The target is a helix-turn-helix protein from Thermosporothrix, and the sequence used here may represent a single domain of it.

Target sequence: MRTYTADITNRETQPLSRKAVQRSQITHYMKRHRLSIHTVAFVAGVPLMVVWRVQQGEPITKEHAHTIRFAFLCLTGVPYKGIFAVYPEERKGTR

The site centres on a helix running from Lys62 to Cys74, which presents charged and polar residues at one end and the hydrophobic Phe70, Leu73 and Cys74 at the other. It is flanked by the end of another helix, around Val43, and by a loop containing Pro79 and Phe84. The binder is a nanobody (VHH) of 126 residues, numbered sequentially rather than by an antibody scheme.

Starting nanobody: EVQLVESGGGLVQPGGSLRLSCAASGRSLSTIDLAWYRQAPGKGRELVAGIDRRGKIIYADSVKGRFTISRDNAKNTLYLQMNSLRPEDTAVYYCAALDIVRSGDDFDEADFYYYWGQGTLVTVSS

In silico complex, binder last:
């Protein structure tokens, strides 16, 4: 017999925003591996602000996301399997 | 799919040198990020050195000044030159690769692949 909590679906629990998903995934990963934003920024060779934005689920460049994912692997030996919010790469004429 | 095969490990005296190689197939090394890790008996895997696809290099503090990471894109091979070896460098050395396969408004694991070699043993002992 299966038991579901499907009756608890509201606006907030309907799929978490990408920002909230990333915040959760980053927090879990960094805590599990005892990483500080200072260590990650140093290893990745990116400004501290970039890693702070990652912690907050804020967008970063694709190049920074790539570099940070690599730094995570270098530091821990365990791939970070979560998402990074990135700036859109295609929006010709969009300001 | 990337395959990685390490070689060049062996027994060496303290103060000696070794050069490890990691031969790759399936992708050009010029498009992926690479690293060397090591794992000593009873210890966790730790970073030794990394080189990203743009050429940015990272060294663990414990090997800085003694080890040099490099790659030869024509031979599709990653190298680790290890000089001034110490007993505490004794470990199985692994190469690892991260590859990006697509793009979008965010990146997740489906946009990246992680590949590991089988390892090569380095023993530094008198």
């Amino acid at each position: 017999m299966r038991t579901y909590t499907a009756d608890i679906t509201n606006r907030e629990t309907q799929p978490l925003s990408r920002k909230a998903v990333q915040r959760s995934q980053i927090t879990h990963y960094m805590k599990r591996h005892r990483l500080s934003i200072h260590t990650v920024a140093f290893v990745a060779g990116v400004p501290l602000m970039v890693v702070w934005r990652v912690q907050q689920g804020e967008p970063i460049t694709k190049e920074h996301a790539h570099t940070i994912r690599f730094a995570f692997l270098c530091l821990t030996g365990v791939p970070y399997k979560g998402i990074f919010a990135v700036y859109p790469e295609e929006r010709k004429g969009t300001r | 799919e990337v395959q990685l095969v390490e070689s060049g490990g062996g027994l060496v005296q303290p103060g000696g040198s070794l050069r490890l190689s990691c031969a790759a197939s399936g992708r050009s090394l010029s498009t992926i990020d690479l690293a060397w890790y090591r794992q000593a008996p009873g210890k966790g895997r730790e970073l030794v050195a990394g080189i990203d696809r743009r050429g940015k290099i990272i060294y663990a503090d414990s090997v800085k000044g003694r080890f040099t990471i490099s790659r030869d894109n024509a031979k599709n091979t990653l190298y680790l030159q290890m000089n001034s070896l110490r007993p505490e460098d004794t470990a199985v050395y692994y190469c690892a690769a991260l590859d990006i396969v697509r793009s979008g408004d965010d990146f997740d694991e489906a946009d990246f692949y992680y590949y590991w070699g089988q390892g090569t043993l380095v023993t530094v002992s008198s």

All three of its complementarity-determining regions (CDRs) meet the target, as do framework residues Tyr37 and Leu47. The structures and binding effects described here are computational predictions, with no experimental measurement behind them. Each mutant is built on, and compared with, the best design so far, called the baseline. All replacements are in the binder.

## Mutant 1: position 52

Predicted affinity rises when aspartate 52 is changed to phenylalanine in CDR2. Asp52 rests only against the target's Phe70, whereas Phe52 also reaches Val43, Ala44, Thr67 and Ala71. A ring probably suits this largely nonpolar pocket between helices better than a carboxylate does. Elsewhere, binder Lys56 gains hydrogen bonds to the target backbone at Phe42 and Val43, while binder Asp33 loses its bond to target His66. This mutant becomes the baseline.

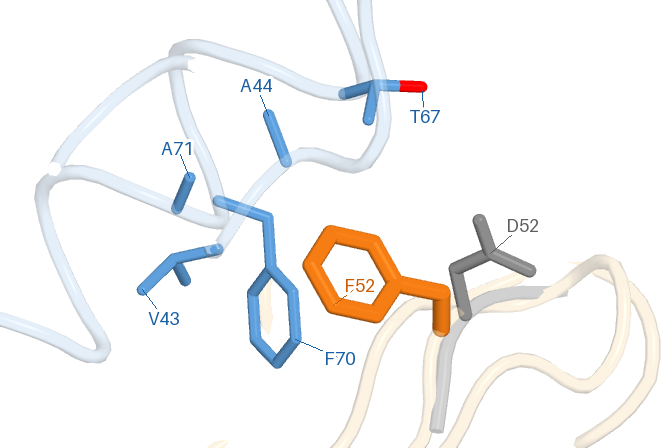
Aspartate 52 (gray) to phenylalanine (orange), with target residues Val43, Ala44, Thr67, Phe70 and Ala71 in blue. In every panel, a dashed line is a polar contact in that particular model; the text counts only contacts that most of the models share.

## Mutant 2: positions 34 and 114

Together, leucine 34 to methionine in CDR1 and tyrosine 114 to leucine in CDR3 give a better predicted binder. Either residue at position 34 only grazes target Phe70. Leu114 stays against target Leu73 but, in this model, lacks the tyrosine's contact with Pro79 and its hydrogen bond to the Tyr80 backbone.

Binder Phe112 now meets target Pro79, the backbone of binder Ser103 bonds to target Lys62, and binder Lys56 trades its bond to target Val43 for packing against Ala44. Neither replacement can be credited alone, and both are carried forward.

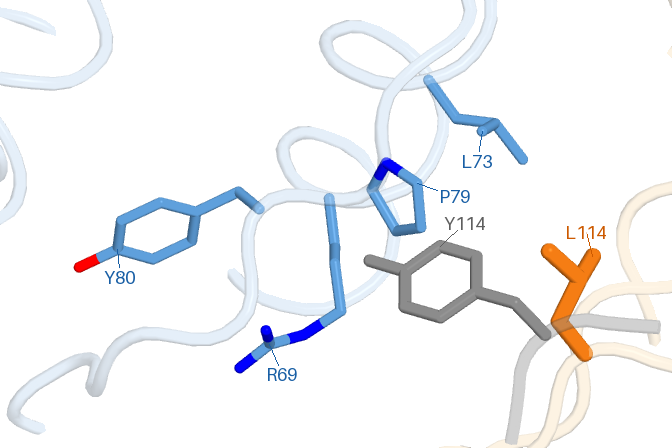
Tyrosine 114 to leucine, beside target Arg69, Leu73, Pro79 and Tyr80.

## Mutant 3: position 102

Arginine 102 to asparagine, in CDR3, scores about level with the baseline and is not kept. A glancing contact with target Glu89 gives way to one with Lys62, and binder Ser103 loses its backbone bond to that lysine. Neither side chain appears to contribute much.

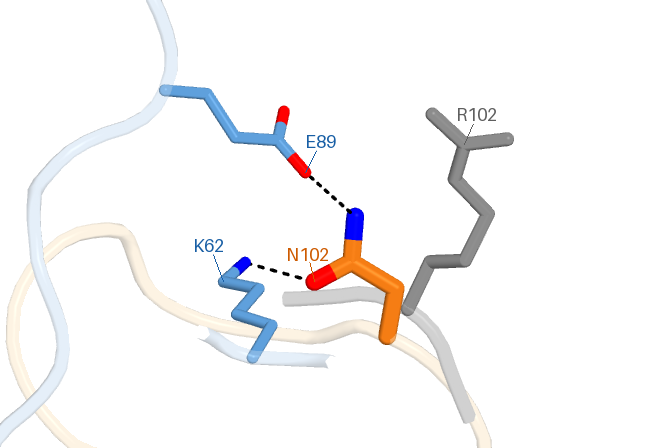
Arginine 102 to asparagine, with target Lys62 and Glu89.

## Mutant 4: position 98

Changing leucine 98 to glutamine in CDR3 makes a poorer predicted binder, so leucine stays. Gln98 still lies against target Phe70 and adds a hydrogen bond to the His66 backbone, but binder Phe107 loses contact with target Arg18, Ile83 and Ala85. The new bond may not repay the cost of burying an amide and loosening the packing further along the loop.

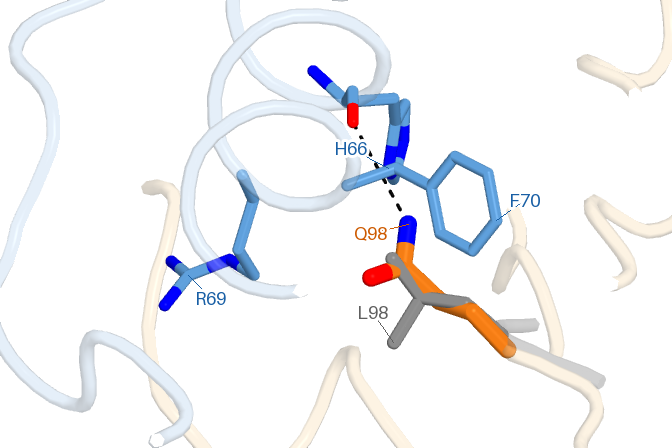
Leucine 98 to glutamine, near target His66, Arg69 and Phe70.

## Mutant 5: position 54

Predicted affinity hardly moves with arginine 54 to alanine in CDR2. Arg54 lies against target Glu63 and forms a salt bridge with it, while alanine makes no lasting contact. The bridge thus seems dispensable, perhaps because water competes for both charges. The baseline is unchanged.

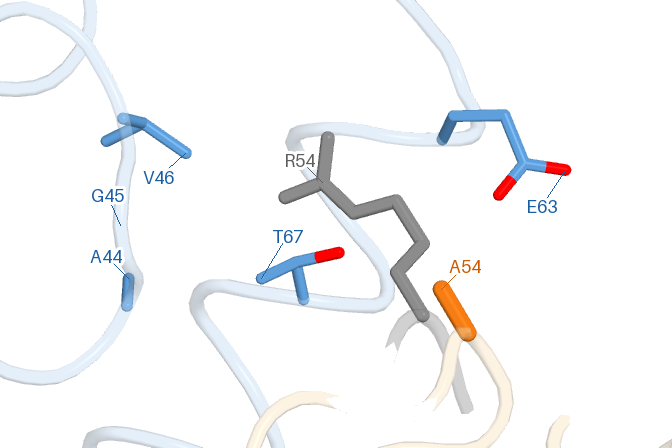
Arginine 54 to alanine, with target Ala44, Gly45, Val46, Glu63 and Thr67.

## Mutant 6: position 52

Phenylalanine 52 to isoleucine scores far below the baseline and is discarded. The ring touches target Val43, Ala44, Thr67, Phe70 and Ala71, but the mutant cannot be placed reliably on the target, so its contacts are unknown. A shorter, branched side chain plausibly fails to fill the same space.

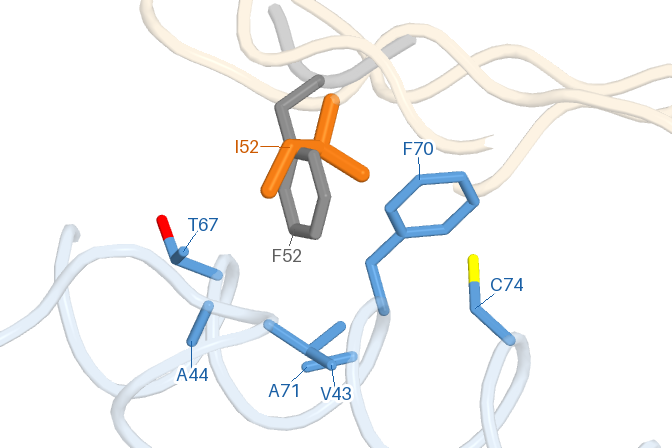
Phenylalanine 52 to isoleucine, overlaid on the baseline pose among target Val43, Ala44, Thr67, Phe70, Ala71 and Cys74.

## Mutant 7: position 102

With arginine 102 to serine, predicted affinity is essentially unchanged, and arginine remains. Like asparagine, serine brushes target Lys62 instead of Glu89, and the backbone bond from binder Ser103 disappears. Binder Phe112 gains contact with target Tyr80, to no evident benefit.

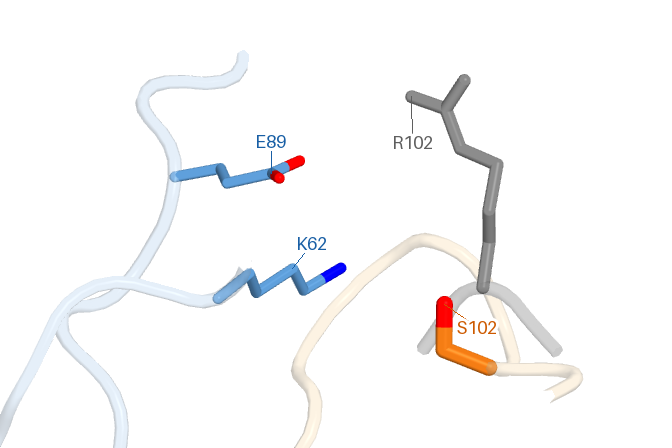
Arginine 102 to serine, with target Lys62 and Glu89.

## Mutant 8: position 56

Predicted affinity falls sharply on changing lysine 56 to phenylalanine in CDR2. Lysine runs along target Val43, Ala44 and Gly45 and donates a hydrogen bond to the Phe42 backbone. The ring only skims Phe42 and Val43, probably because it has neither the flexibility nor the donor group that this helix end favors. The mutant is dropped.

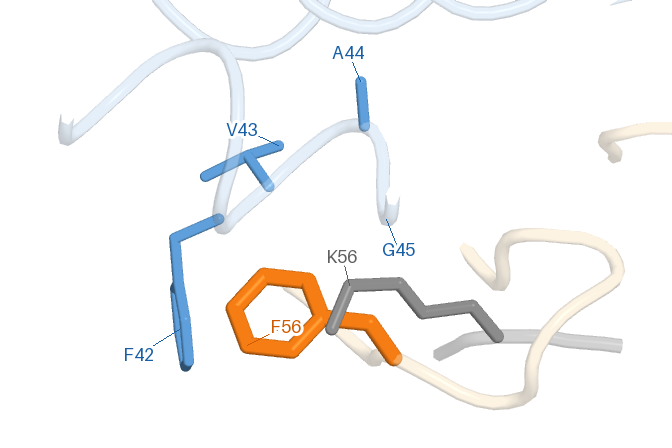
Lysine 56 to phenylalanine, beside target Phe42, Val43, Ala44 and Gly45.

## Mutant 9: position 56

Lysine 56 to arginine scores above the baseline and takes its place. Arg56 hydrogen-bonds to the target backbone at both Phe42 and Val43 while still lying against Ala44 and Gly45. Its guanidinium group is likely a good match for the free carbonyls at the end of a helix. The gain comes although binder Phe52 loses contact with target Val43, and binder Ser103 its bond to target Lys62.

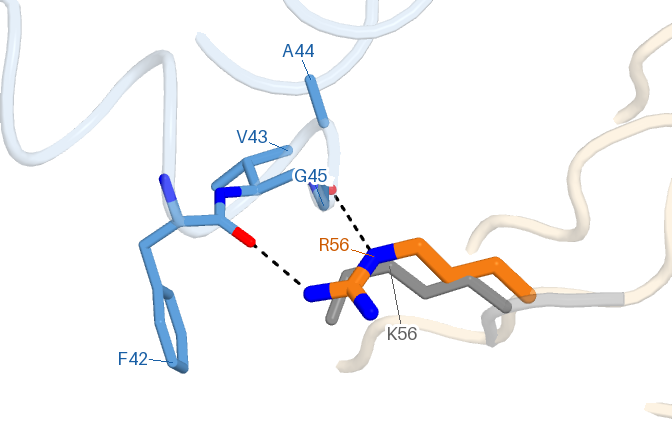
Lysine 56 to arginine, beside target Phe42, Val43, Ala44 and Gly45.

## Mutant 10: positions 54 and 104

Pairing arginine 54 to lysine in CDR2 with glycine 104 to valine in CDR3 yields a comparable predicted binder. Lysine preserves the salt bridge to target Glu63, and valine just reaches target Val86, where glycine has no stable contact. The interface changes little, and neither replacement is retained.

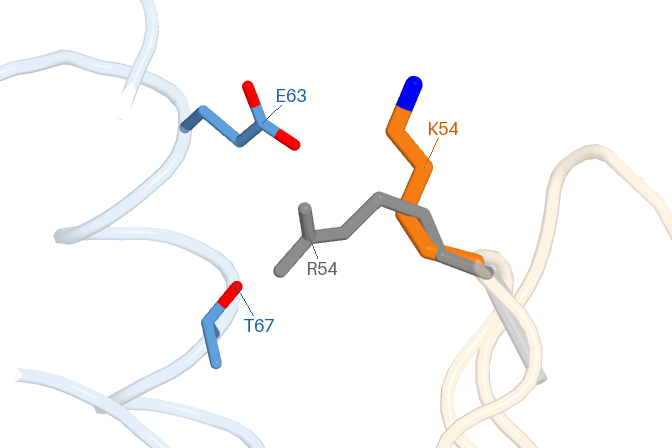
Arginine 54 to lysine, with target Glu63 and Thr67.

## Mutant 11: position 109

Glutamate 109 to aspartate, in CDR3, leaves predicted affinity about where it was. The shorter acid keeps the contact with target Ile83 and adds a salt bridge to Arg18. As at position 54, a charge pair seems to be worth little, and the baseline stands.

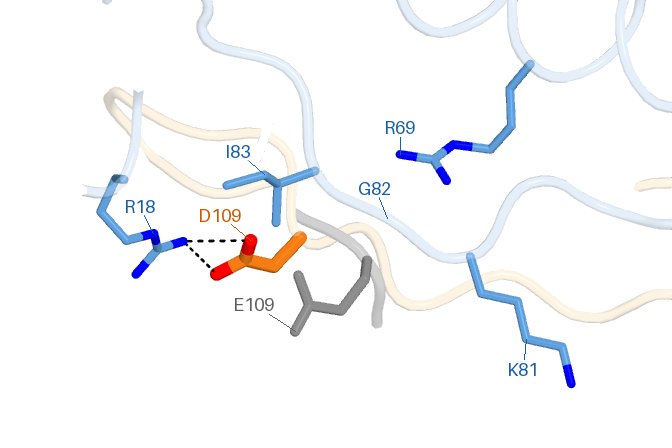
Glutamate 109 to aspartate, near target Arg18, Arg69, Lys81, Gly82 and Ile83.

## Mutant 12: position 52

Phenylalanine 52 to methionine produces a much poorer predicted binder and is set aside. Methionine still touches target Ala44, Thr67 and Phe70, losing only Ala71. That difference hardly explains so large a fall, which may reflect the loss of a flat, rigid surface.

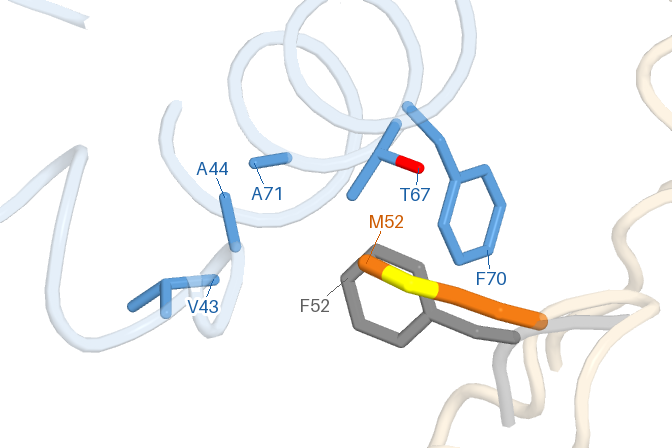
Phenylalanine 52 to methionine, among target Val43, Ala44, Thr67, Phe70 and Ala71.

## Mutant 13: position 52

With phenylalanine 52 to tyrosine, predicted affinity falls, and phenylalanine is kept. Tyr52 stays against target Thr67 and Phe70 and hydrogen-bonds to the backbone of Thr67 and Ala71, but no longer packs with Ala44 or Ala71. Binder Arg53 and Arg54 also lose their packing against target His66 and Glu63, respectively. Accommodating the hydroxyl may shift both the ring and its loop.

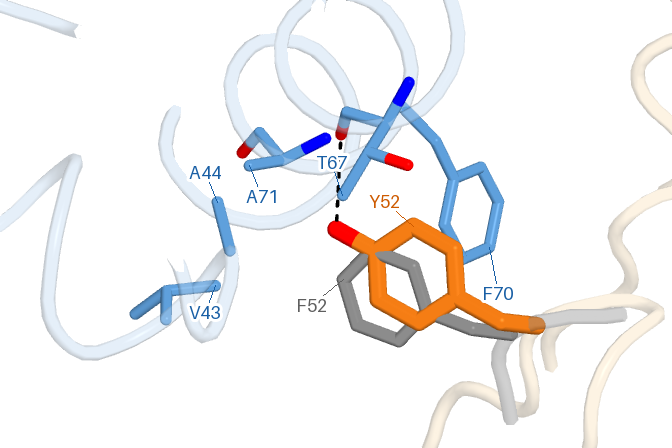
Phenylalanine 52 to tyrosine, among target Val43, Ala44, Thr67, Phe70 and Ala71.

## Mutant 14: position 114

Leucine 114 to isoleucine in CDR3 scores on a par with the baseline and is not adopted. Both isomers sit against target Leu73 and Pro79, suggesting that this hydrophobic patch is indifferent to where the side chain branches.

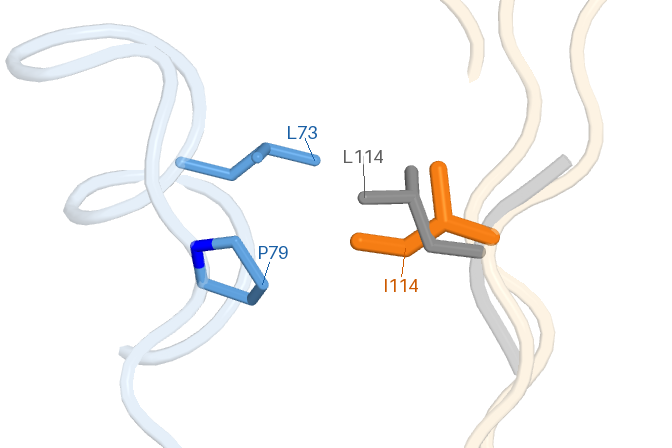
Leucine 114 to isoleucine, with target Leu73 and Pro79.

## Mutant 15: position 103

Changing serine 103 to arginine in CDR3 has no clear effect on predicted affinity. Neither residue holds a contact with the target, which probably explains why the extra size and charge are tolerated. Binder Phe112 again picks up target Tyr80 without benefit, and serine stays.

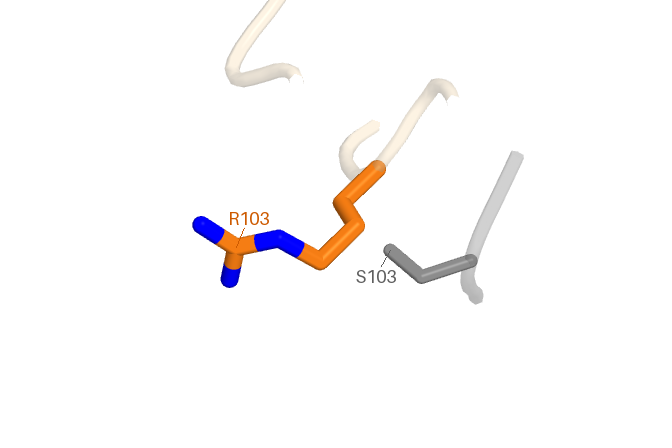
Serine 103 to arginine, with the baseline overlaid on the mutant pose and no target residue near enough to draw.

## Mutant 16: position 56

Arginine 56 to threonine scores far below the baseline and is not carried forward. Threonine loses the hydrogen bonds to target Phe42 and Val43 and the packing along Ala44 and Gly45. It can donate a hydrogen bond but is presumably too short to reach. New contacts of binder Phe52 with target Val43, and of binder Leu98 with target Arg69, do not compensate.

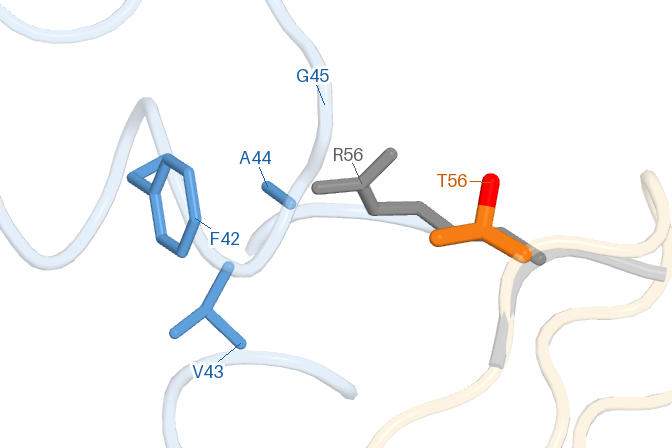
Arginine 56 to threonine, beside target Phe42, Val43, Ala44 and Gly45.

## Mutant 17: position 52

Predicted affinity falls steeply with phenylalanine 52 to leucine, so the baseline holds. As with isoleucine, no dependable model of the complex emerges to compare with the ring's contacts at target Ala44, Thr67, Phe70 and Ala71. Hydrophobicity alone appears insufficient for this pocket.

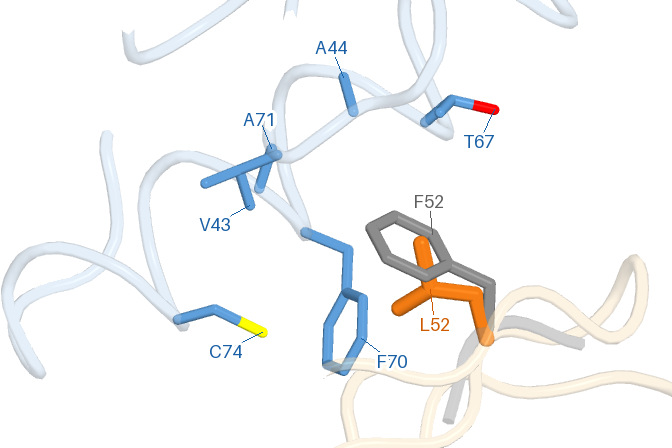
Phenylalanine 52 to leucine, overlaid on the baseline pose among target Val43, Ala44, Thr67, Phe70, Ala71 and Cys74.

## Mutant 18: position 107

Phenylalanine 107 to isoleucine, in CDR3, is about as good a predicted binder as the baseline, which is retained. In this comparison the ring lies against target Phe84, whereas isoleucine meets Arg18 and Ile83. This surface seems to accept different hydrophobic shapes.

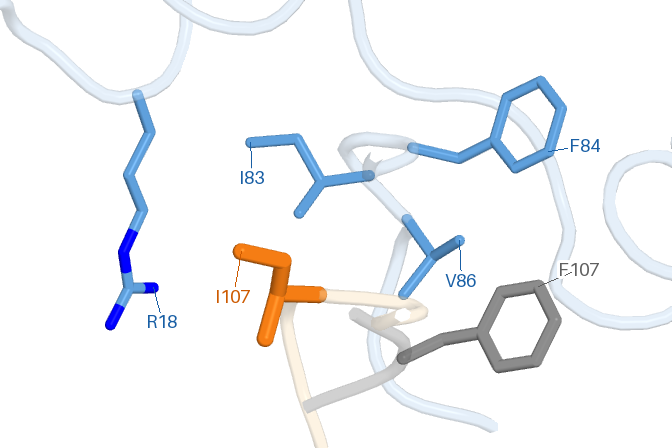
Phenylalanine 107 to isoleucine, with the baseline overlaid on the mutant pose near target Arg18, Ile83, Phe84 and Val86.

## Mutant 19: position 33

On changing aspartate 33 to serine in CDR1, predicted affinity rises, and the replacement is kept. Both residues hydrogen-bond to target His66 and touch Phe70, so their contacts do not explain the gain. A neutral hydroxyl may simply cost less to bury beside an aromatic ring than a carboxylate. Meanwhile, binder Leu98 gains contact with target Arg69, and binder Ile58 parts from target Val43.

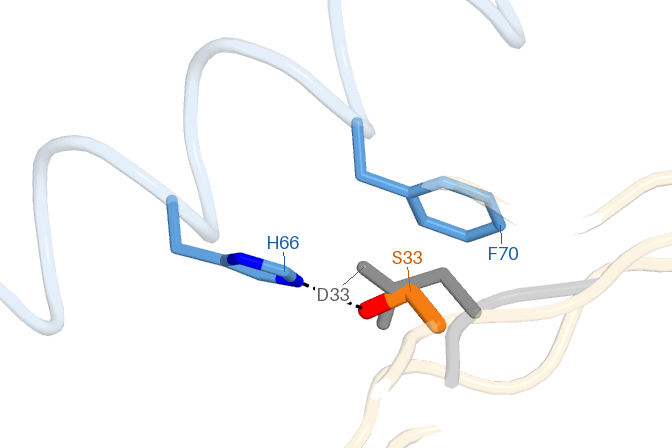
Aspartate 33 to serine, with target His66 and Phe70.

## What the target asks of a binder

Mutant 19 is the best design overall, scoring far above the starting nanobody with a confidently predicted interface. It differs from the start in carrying Ser33, Met34, Phe52, Arg56 and Leu114.

Final nanobody: EVQLVESGGGLVQPGGSLRLSCAASGRSLSTISMAWYRQAPGKGRELVAGIFRRGRIIYADSVKGRFTISRDNAKNTLYLQMNSLRPEDTAVYYCAALDIVRSGDDFDEADFYLYWGQGTLVTVSS

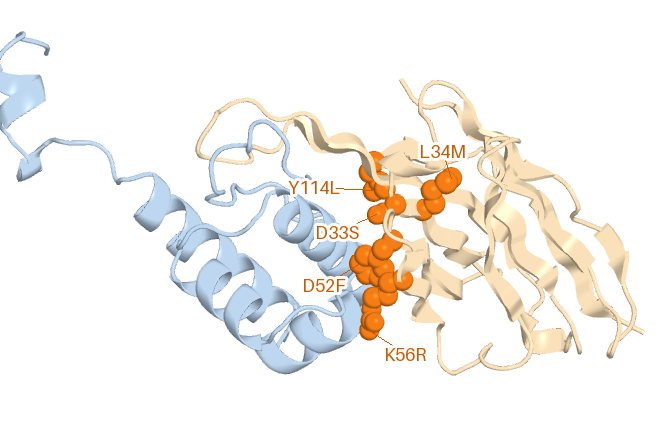
The final complex, with the target in pale blue, the binder in pale orange and the replaced side chains as orange spheres.

The predictions depend most on two CDR2 positions. At 52 they favor phenylalanine, whose flat, nonpolar ring fits among target Ala44, Thr67, Phe70 and Ala71. At 56 they favor a long, positively charged hydrogen-bond donor, arginine ahead of lysine, to reach the target backbone at Phe42 and Val43. Around target Phe70, they prefer a small neutral donor at binder position 33 and hydrophobic leucine at 98. Met34 and Leu114 are supported only as a pair, with isoleucine serving equally at 114.

Binder positions 54, 102, 103, 104, 107 and 109 tolerate the replacements tried, and salt bridges made or broken there matter little. Other contacts, including the backbone pairing of binder Asp106 and Asp108 with target Val86 and Phe84, remain untested. The predictions argue against aspartate, tyrosine or aliphatic side chains at 52, short or aromatic ones at 56, and a carboxylate or amide beside target Phe70. They also disfavor adding a hydrogen bond where the change disturbs the surrounding packing, as tyrosine at 52 and glutamine at 98 do.